# Antibody substitutions against 5-carboxymethyl-2-hydroxymuconate Delta-isomerase

The target, 5-carboxymethyl-2-hydroxymuconate Delta-isomerase (residues cited without a prefix): MPHIVIEHSEDLPILPQVLVEKVHQAVFDSGLFELSTIKTRAIAYQHYELGEGKDGFIHIGASIMAGRTIEQKQMLSEQLLSCLRTYCRRSYSLSVNIYDMDADIYRKC

The starting antibody Fv (heavy chain H: and light chain L:, each numbered sequentially): VH: QVQLVQSGAEVKKPGASVKVSCKASGYTSTIAYISWVRQAPGQGIEWMGWILSFSRFTNYAQKVQGRVTMTTDRSTSTAYMDLRSLRSDDTAVYYCARTNFKPGSELSEDDYEQVWGQGTTVTVSS VL: DVVMTQSPLSLPVTLGQPASISCRSSQSLLDSDGNNYLNWFQQRPGQSPRRLIYKGSNRDSGVPDRFSGSGSGTDFTLKISRVEAEDVGFYYCMQTYEYPLTFGGGTKVEIK

Here is the predicted structure of the unmutated complex.
């Protein structure tokens, strides 16, 4: 049950809803998850500091059920970063991290 | 160490399709970018797009969007580029390139090692 | 799209002498990480392209040290300190700063 959270600065070069759809599709295209199980959302930040002369940022946190190999997680993070680079220039700070969820803790209905 | 061998030359008529293969040998179990470029006679190099191996994730150049499909086959270590609705200006040598993923928190795709196939000549003539 | 302009288009050189190829981009390729997202490729007659230099100045594995890349922002140079017979062919710059990836028009290096 992957939860994909896109944190971003305002005024992206792509509409945030379009970005959500592209990231959602990219997670499916990894081949690691069934499309119906992927949950993708975005939140815009008005206030941030990047420490450099970047135009803005996009950060993806992907929480996935534990048990994937390091290589599978590396593939997913690289794919999601490549997805972001397709729609944003290097002048944006772009990053992805993958978090394991514990099956004995995670609950949904 | 990794080598890429592409399929042989093809002669096609306008409106047909071509599917060029790019087979990797050596260590090919790692994730990689498989990029495709083409070079028309007497001209420079044009980027067509890439596929991330072991996935369906692709990035196509706008000029060929809608006419191109890139795929990989893990069992044969082969990448494919299928170009449809061929036109005479699709006449070119088509190259595949493999950029092996190299883990590291500060690395970009540019830091990855790159190897190239020998090229496949596609001629589209009426 | 980022336009890449190379000069000269043709570069006749004498064996053992230096050669220099210029590449100019329509926008800066320098990122705030300090890297220039500019690569150099060699294409020998009848062969596929081969990457020589990445990120402006980093030599790829197996590339002889007579090849060097320099420059920053919009202006870049590939130098061959002593041209050898095997260096004949075309040389291309390419930017990886933004999509679509774009190449320069090429520079033909040939022996006088």
């Amino acid at each position: 049950m992957p939860h994909i959270v896109i944190e971003h600065s305002e005024d992206l070069p792509i509409l945030p809803q379009v970005l959500v759809e592209k990231v959602h599709q990219a997670v499916f295209d990894s081949g690691l998850f069934e499309l119906s199980t992927i949950k993708t959302r975005a939140i815009a930040y008005q206030h941030y500091e990047l420490g450099e002369g970047k135009d803005g940022f996009i950060h993806i946190g992907a929480s996935i059920m534990a048990g994937r190999t390091i290589e599978q997680k590396q593939m997913l993070s690289e794919q999601l970063l490549s997805c972001l680079r397709t729609y944003c220039r290097r002048s944006y700070s772009l990053s992805v991290n993958i978090y394991d969820m514990d099956a004995d803790i995670y609950r949904k209905c | 160490q990794v080598q890429l061998v592409q399929s042989g030359a093809e002669v096609k008529k306008p409106g047909a399709s071509v599917k060029v293969s790019c087979k990797a040998s050596g260590y090919t179990s790692t994730i990689a970018y498989i990029s495709w470029v083409r070079q028309a006679p007497g001209q420079g190099i044009e980027w067509m797009g890439w596929i991330l191996s072991f996935s369906r994730f692709t990035n196509y150049a706008q000029k060929v969007q809608g006419r191109v499909t890139m795929t990989t086959d893990r069992s044969t270590s082969t990448a494919y580029m299928d170009l449809r609705s061929l036109r005479s200006d699709d006449t070119a040598v088509y190259y595949c390139a493999r950029t092996n993923f190299k883990p590291g928190s500060e690395l970009s795709e540019d830091d990855y090692e790159q190897v190239w196939g020998q090229g496949t000549t596609v001629t589209v003539s009426s | 799209d980022v336009v890449m302009t190379q000069s000269p288009l043709s570069l006749p050189v004498t064996l053992g002498q230096p050669a220099s190829i210029s590449c100019r981009s329509s926008q800066s390729l320098l990122d705030s990480d300090g890297n220039n997202y500019l690569n150099w490729f060699q294409q020998r007659p009848g062969q596929s392209p081969r990457r020589l230099i990445y990120k402006g100045s980093n030599r790829d594995s197996g590339v002889p040290d007579r090849f060097s890349g320099s420059g920053s922002g919009t202006d870049f140079t590939l130098k061959i300190s002593r041209v050898e017979a095997e260096d004949v062919g075309f040389y291309y710059c390419m930017q990886t700063y933004e999509y679509p990836l774009t190449f320069g028009g090429g520079t033909k290096v040939e022996i006088k």

All structures and effects on binding described here come from computational prediction, not from experiments.

## CDR-H2 and CDR-L1

Problem 1. The starting design is the baseline. Its H:Phe57 rests against the target's Ala26, Gln79, Ser82 and Cys83. What does H:p.Phe57Asn do?

Solution. The substitution is predicted to be very harmful, and the baseline stays. No reliable binding pose emerges. The broad ring spans residues from separate helical stretches, a surface that a small polar amide probably cannot cover.

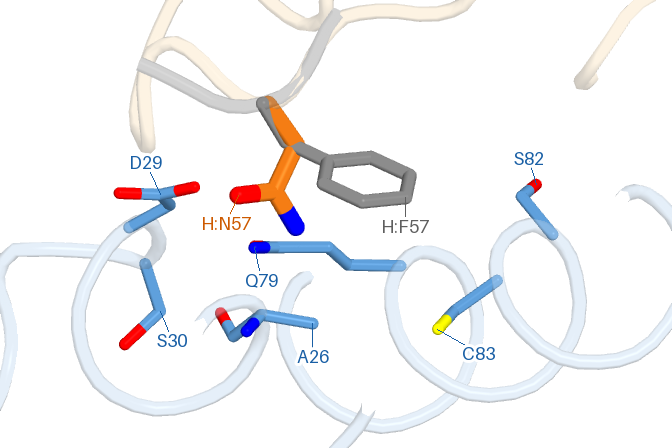
H:p.Phe57Asn is overlaid on the earlier pose near Ala26, Asp29, Gln79, Ser82 and Cys83, with the old side chain gray, the new one orange and target residues blue. Throughout, dashed lines are the polar contacts of just the one model drawn; a bond that most other predictions lack is treated as absent in the text.

Problem 2. L:Tyr37 lies against Arg90, in a target loop. How does L:p.Tyr37Glu fare?

Solution. A large loss is predicted, so it is dropped. The model cannot place the antibody with confidence. Glutamate could in principle pair with arginine, but Arg90 seems to need the aromatic surface more than another negative charge.

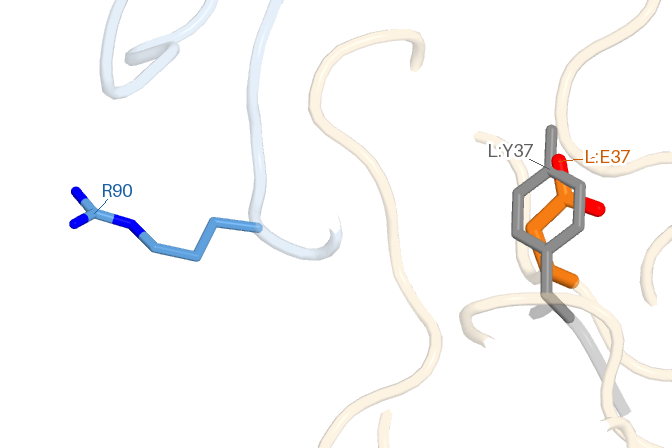
L:p.Tyr37Glu is shown with the target's Arg90.

Problem 3. L:Asp31 forms a salt bridge with Lys54 and touches Arg90. What follows from L:p.Asp31Glu?

Solution. The predicted effect is strongly negative, and aspartate stays. The pose becomes uncertain. Since the charge is unchanged, the extra methylene may misplace the carboxylate or disturb the antibody loop.

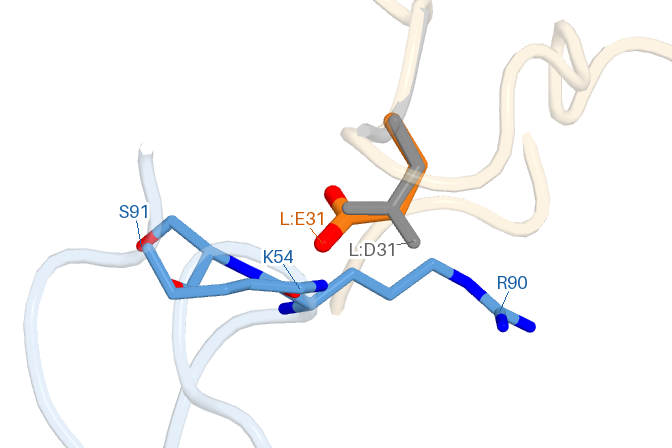
L:p.Asp31Glu is overlaid on the earlier pose beside Lys54, Arg90 and Ser91.

Problem 4. H:Ser55 only grazes Asp29 and Gln79. What is the effect of H:p.Ser55Arg?

Solution. This step brings a large predicted loss and is discarded. No dependable complex is modelled. Although the acidic Asp29 is near, there may be too little room for a side chain as long as arginine.

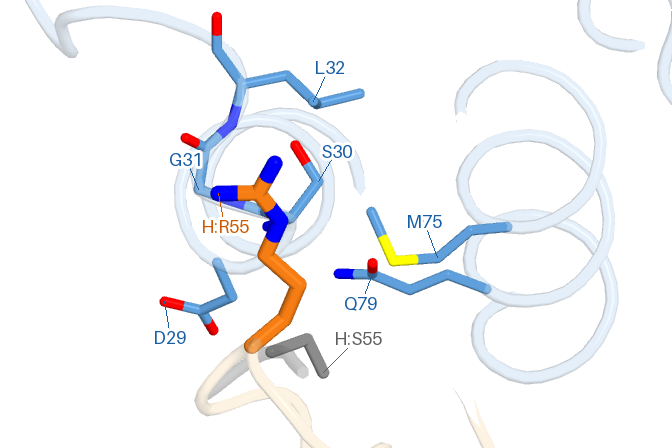
H:p.Ser55Arg is overlaid on the earlier pose near Asp29, Met75 and Gln79.

## CDR-H3 and CDR-L3

Problem 5. H:Phe101 leans on Glu78, and L:Tyr97 on Arg90. What happens with H:p.Phe101Asn + L:p.Tyr97Trp?

Solution. The pair is predicted to be very harmful, and neither substitution is kept. There is no trustworthy pose to inspect. Asparagine removes nonpolar surface while tryptophan adds bulk, and this step cannot separate their effects.

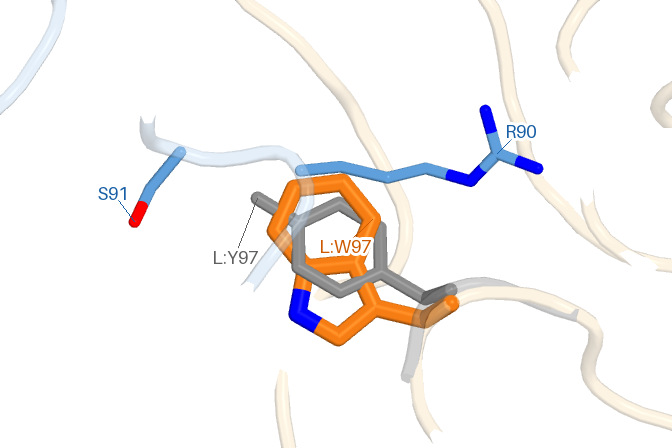
L:p.Tyr97Trp is overlaid on the earlier pose beside Arg90 and Ser91.

Problem 6. H:Phe101, still against Glu78, now changes alone. How does H:p.Phe101Ser compare with the baseline?

Solution. The predicted effect is again strongly negative, so phenylalanine remains. The antibody finds no settled placement. Both small polar replacements accompany large predicted losses, suggesting that this position needs nonpolar bulk against the carbon chain of Glu78.

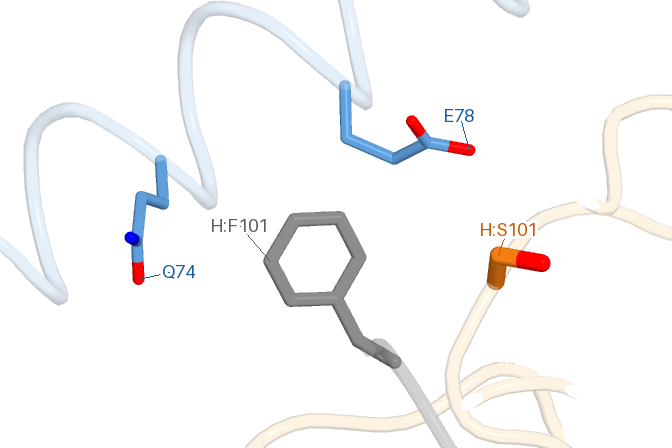
H:p.Phe101Ser is overlaid on the earlier pose near Gln74 and Glu78.

Problem 7. H:Tyr112 has no stable contact with the target. What does H:p.Tyr112His do?

Solution. It is predicted to be very harmful and is set aside. Confidence in the pose collapses, which direct contacts do not explain. The tyrosine may support the shape of CDR-H3.

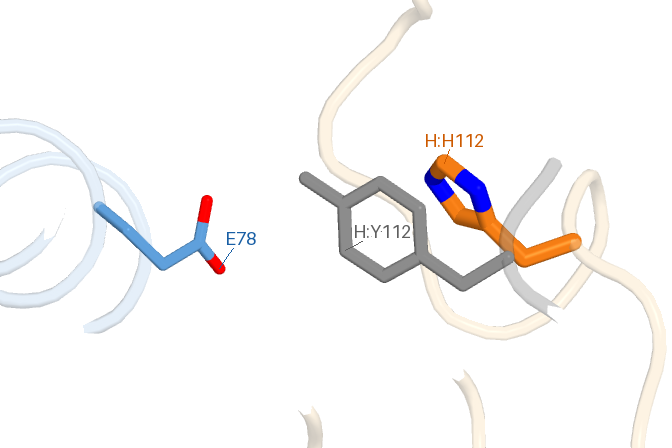
H:p.Tyr112His is shown with the target's Glu78.

## Beside the contact residues of the heavy chain

Problem 8. H:Thr58, next to H:Phe57, makes no lasting target contact. What comes of H:p.Thr58Ala?

Solution. The substitution is predicted to be helpful and enters the baseline. Alanine also stays clear of the target, but H:Ser55 gains a hydrogen bond to Gln79 and H:Phe57 reaches Asp29. Meanwhile, H:Asp110 loses its salt bridge with Arg90. Removing the branched side chain may let CDR-H2 settle more closely on the helices.

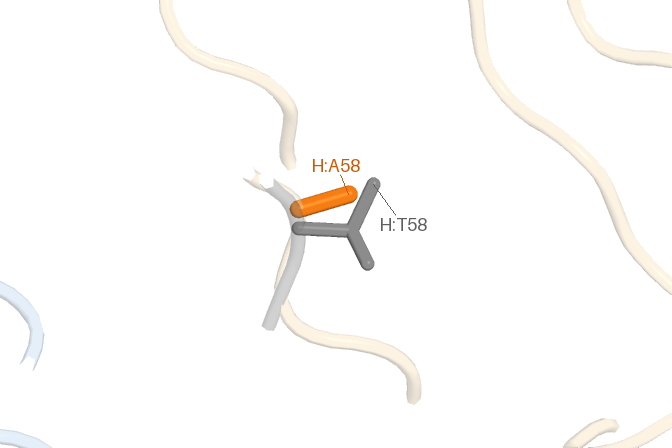
H:p.Thr58Ala is shown with no target residue close enough to draw.

Problem 9. H:Gly104 has no consistent contact with the target. How does H:p.Gly104Thr fare?

Solution. The result is a predicted gain, and it is carried forward. Threonine just brushes Gln74, while L:Asp31 loses its salt bridge to Lys54 and L:Ser32 its hydrogen bond to the same residue. These contacts hardly explain the gain; replacing a flexible glycine may steady CDR-H3.

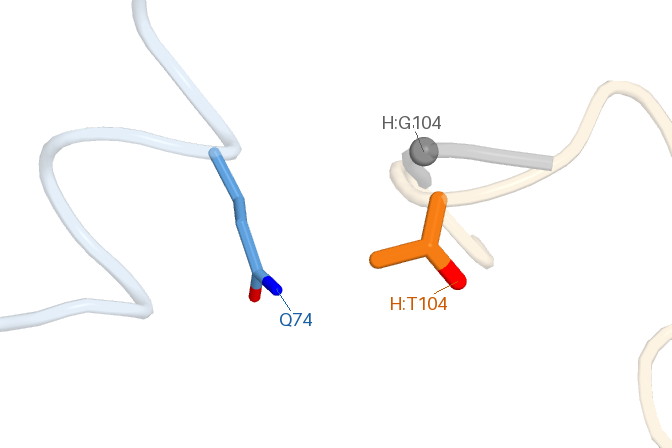
H:p.Gly104Thr is shown with the target's Gln74.

## The target's arginines and neighboring helices

Problem 10. In the current baseline, the backbone of L:Thr96 hydrogen-bonds to Arg85. L:Tyr97 makes backbone hydrogen bonds to Arg85 and Arg90 and also packs against Arg90. What does L:p.Thr96Asn + L:p.Tyr97Leu do?

Solution. A large loss is predicted, and the baseline holds. L:Asn96 scarcely reaches Arg85, and L:Leu97 keeps only the packing against Arg90. Their backbone hydrogen bonds vanish, as does the bond from L:Glu98 to the backbone of Arg90. The loop probably shifts out of alignment, though either substitution could be responsible.

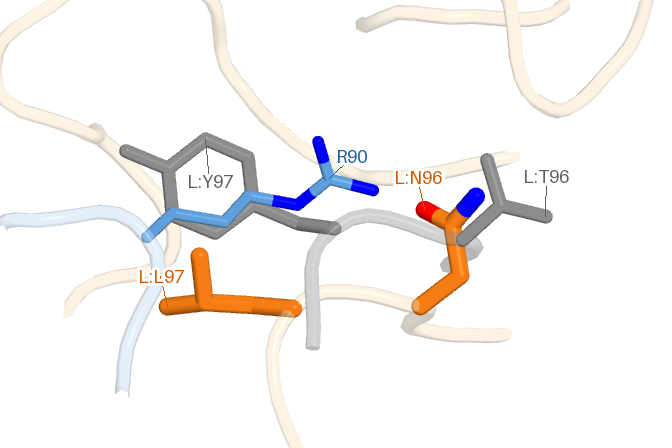
L:p.Thr96Asn + L:p.Tyr97Leu is shown with the target's Arg90.

Problem 11. H:Phe101 now contacts both Gln74 and Glu78. What is the effect of H:p.Phe101Leu?

Solution. The substitution is predicted to be harmless, but it offers no clear advantage and is not adopted. Leucine keeps those contacts and adds Met75. Set beside serine and asparagine, it suggests that hydrophobic bulk matters here more than aromaticity.

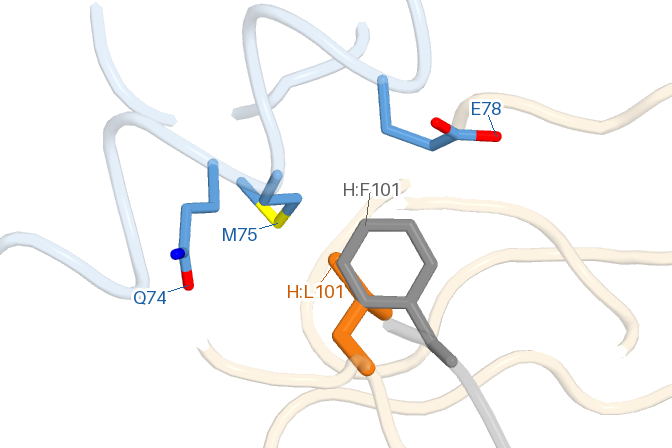
H:p.Phe101Leu is shown with Gln74, Met75 and Glu78.

Problem 12. L:Tyr97 engages Arg85 and Arg90, while L:Glu98 lies against Arg89 and Arg90 and hydrogen-bonds to the latter's backbone. What follows from L:p.Tyr97Leu + L:p.Glu98Lys?

Solution. The predicted effect is strongly negative, and both are rejected. No convincing pose remains. Lysine brings positive charge to an arginine-rich patch, so repulsion is plausible, but losing the tyrosine may matter as much.

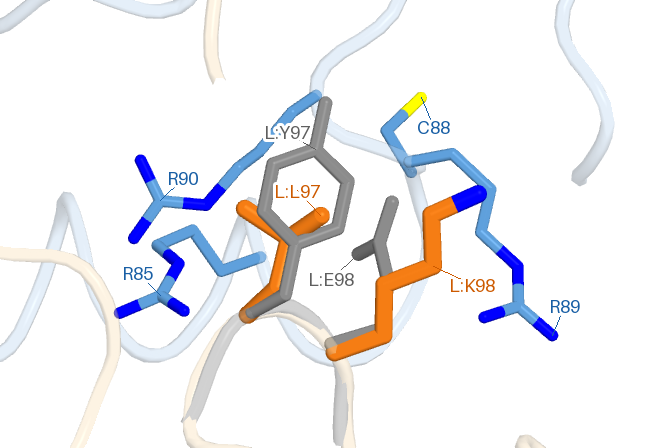
L:p.Tyr97Leu + L:p.Glu98Lys is overlaid on the earlier pose near Arg85, Arg89 and Arg90.

Problem 13. H:Phe57 covers Ala26, Gln79, Ser82 and Cys83, and L:Tyr97 retains its contacts with Arg85 and Arg90. How does H:p.Phe57Arg + L:p.Tyr97Leu fare?

Solution. This combination is predicted to be very harmful, leaving the baseline unchanged. The placement is too uncertain to read contacts from. Arginine may suit this uncharged patch as poorly as asparagine, but L:Leu97 appears in other large predicted losses too, so the cause is unresolved.

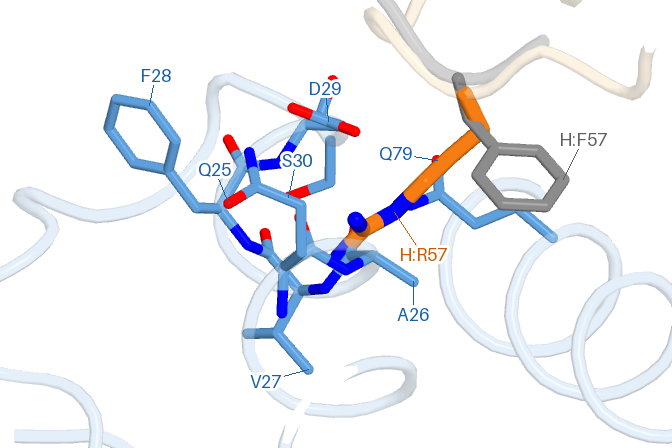
H:p.Phe57Arg is overlaid on the earlier pose near Ala26, Phe28, Asp29 and Gln79.

## CDR-H3, CDR-L3 and CDR-H1

Problem 14. Neither H:Leu107 nor L:Leu101 touches the target consistently. What happens with H:p.Leu107Ser + L:p.Leu101Tyr?

Solution. The predicted effect is positive, and both join the baseline. H:Ser107 remains out of contact, and L:Tyr101 only skims Arg85. So small a change in contacts explains little. Better support for the loops is possible, but neither substitution can be credited alone.

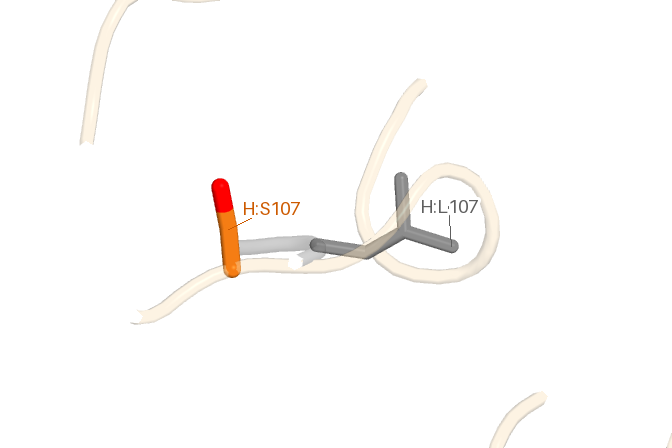
H:p.Leu107Ser is shown with the old binder overlaid on the new pose and no target residue near enough to draw.

Problem 15. H:Tyr33 packs against Glu78 and hydrogen-bonds to it. What does H:p.Tyr33Ser do?

Solution. It gives a predicted loss and is not kept. Serine makes no stable target contact, and H:Phe57 loses Ala26, Gln79 and Ser82. H:Thr30 gains a hydrogen bond to Glu71, H:Ile31 meets Gln74 and H:Leu52 meets Glu78, apparently without compensating. The tyrosine's reach probably helps hold the heavy chain in register on the helix.

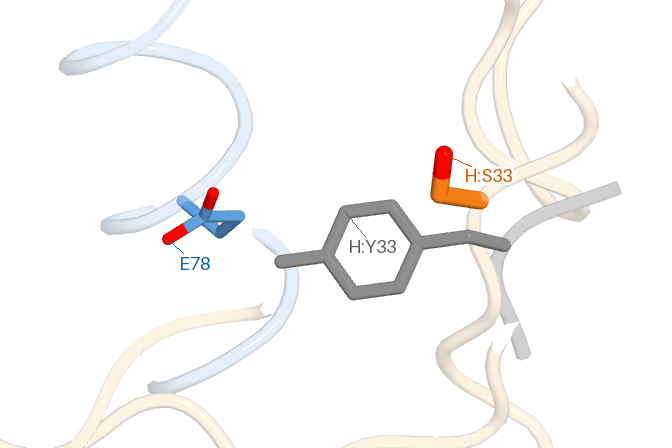
H:p.Tyr33Ser is shown with the target's Glu78.

## What the target wants from a binder

The best design is the baseline from step 14, carrying H:p.Thr58Ala + H:p.Gly104Thr + H:p.Leu107Ser + L:p.Leu101Tyr. It shows a large predicted gain over the start and has a confidently modelled interface.

Its sequence is: VH: QVQLVQSGAEVKKPGASVKVSCKASGYTSTIAYISWVRQAPGQGIEWMGWILSFSRFANYAQKVQGRVTMTTDRSTSTAYMDLRSLRSDDTAVYYCARTNFKPTSESSEDDYEQVWGQGTTVTVSS VL: DVVMTQSPLSLPVTLGQPASISCRSSQSLLDSDGNNYLNWFQQRPGQSPRRLIYKGSNRDSGVPDRFSGSGSGTDFTLKISRVEAEDVGFYYCMQTYEYPYTFGGGTKVEIK

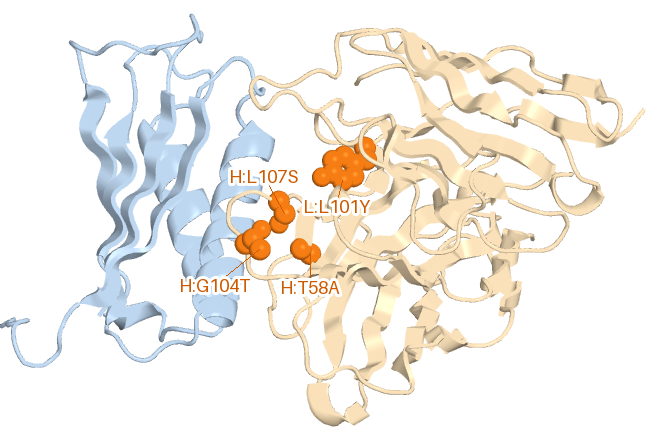
The whole final complex is shown with the target pale blue, the binder pale orange and side chains that differ from the start as orange spheres.

On the helices, the predictions favor large uncharged side chains: phenylalanine at H:57 across Ala26, Asp29, Gln79, Ser82 and Cys83, phenylalanine or leucine at H:101 against Gln74, Met75 and Glu78, and tyrosine at H:33 to reach Glu78. A small serine at H:55 hydrogen-bonds to Gln79 and the backbone of Asp29. H:Ile31, H:Trp50, H:Arg56, H:Pro103 and L:Tyr99 also contribute contacts, though no step tests them.

Around Arg85, Arg89 and Arg90, the predictions favor aromatic packing alongside well-placed acids. L:Tyr37 lies against Arg90, and the short L:Asp31 forms a salt bridge with it in the final model. L:Tyr97 and L:Glu98 supply packing and hydrogen bonds involving the backbone, although they are only ever changed in combinations.

The predictions argue against small polar residues at H:33, H:57 or H:101, arginine at H:55, glutamate at L:31 or L:37, and the paired changes tried across L:96 to L:98. Every predicted gain comes from positions that had no stable target contact, but H:Tyr112 shows that such positions can also be costly to change.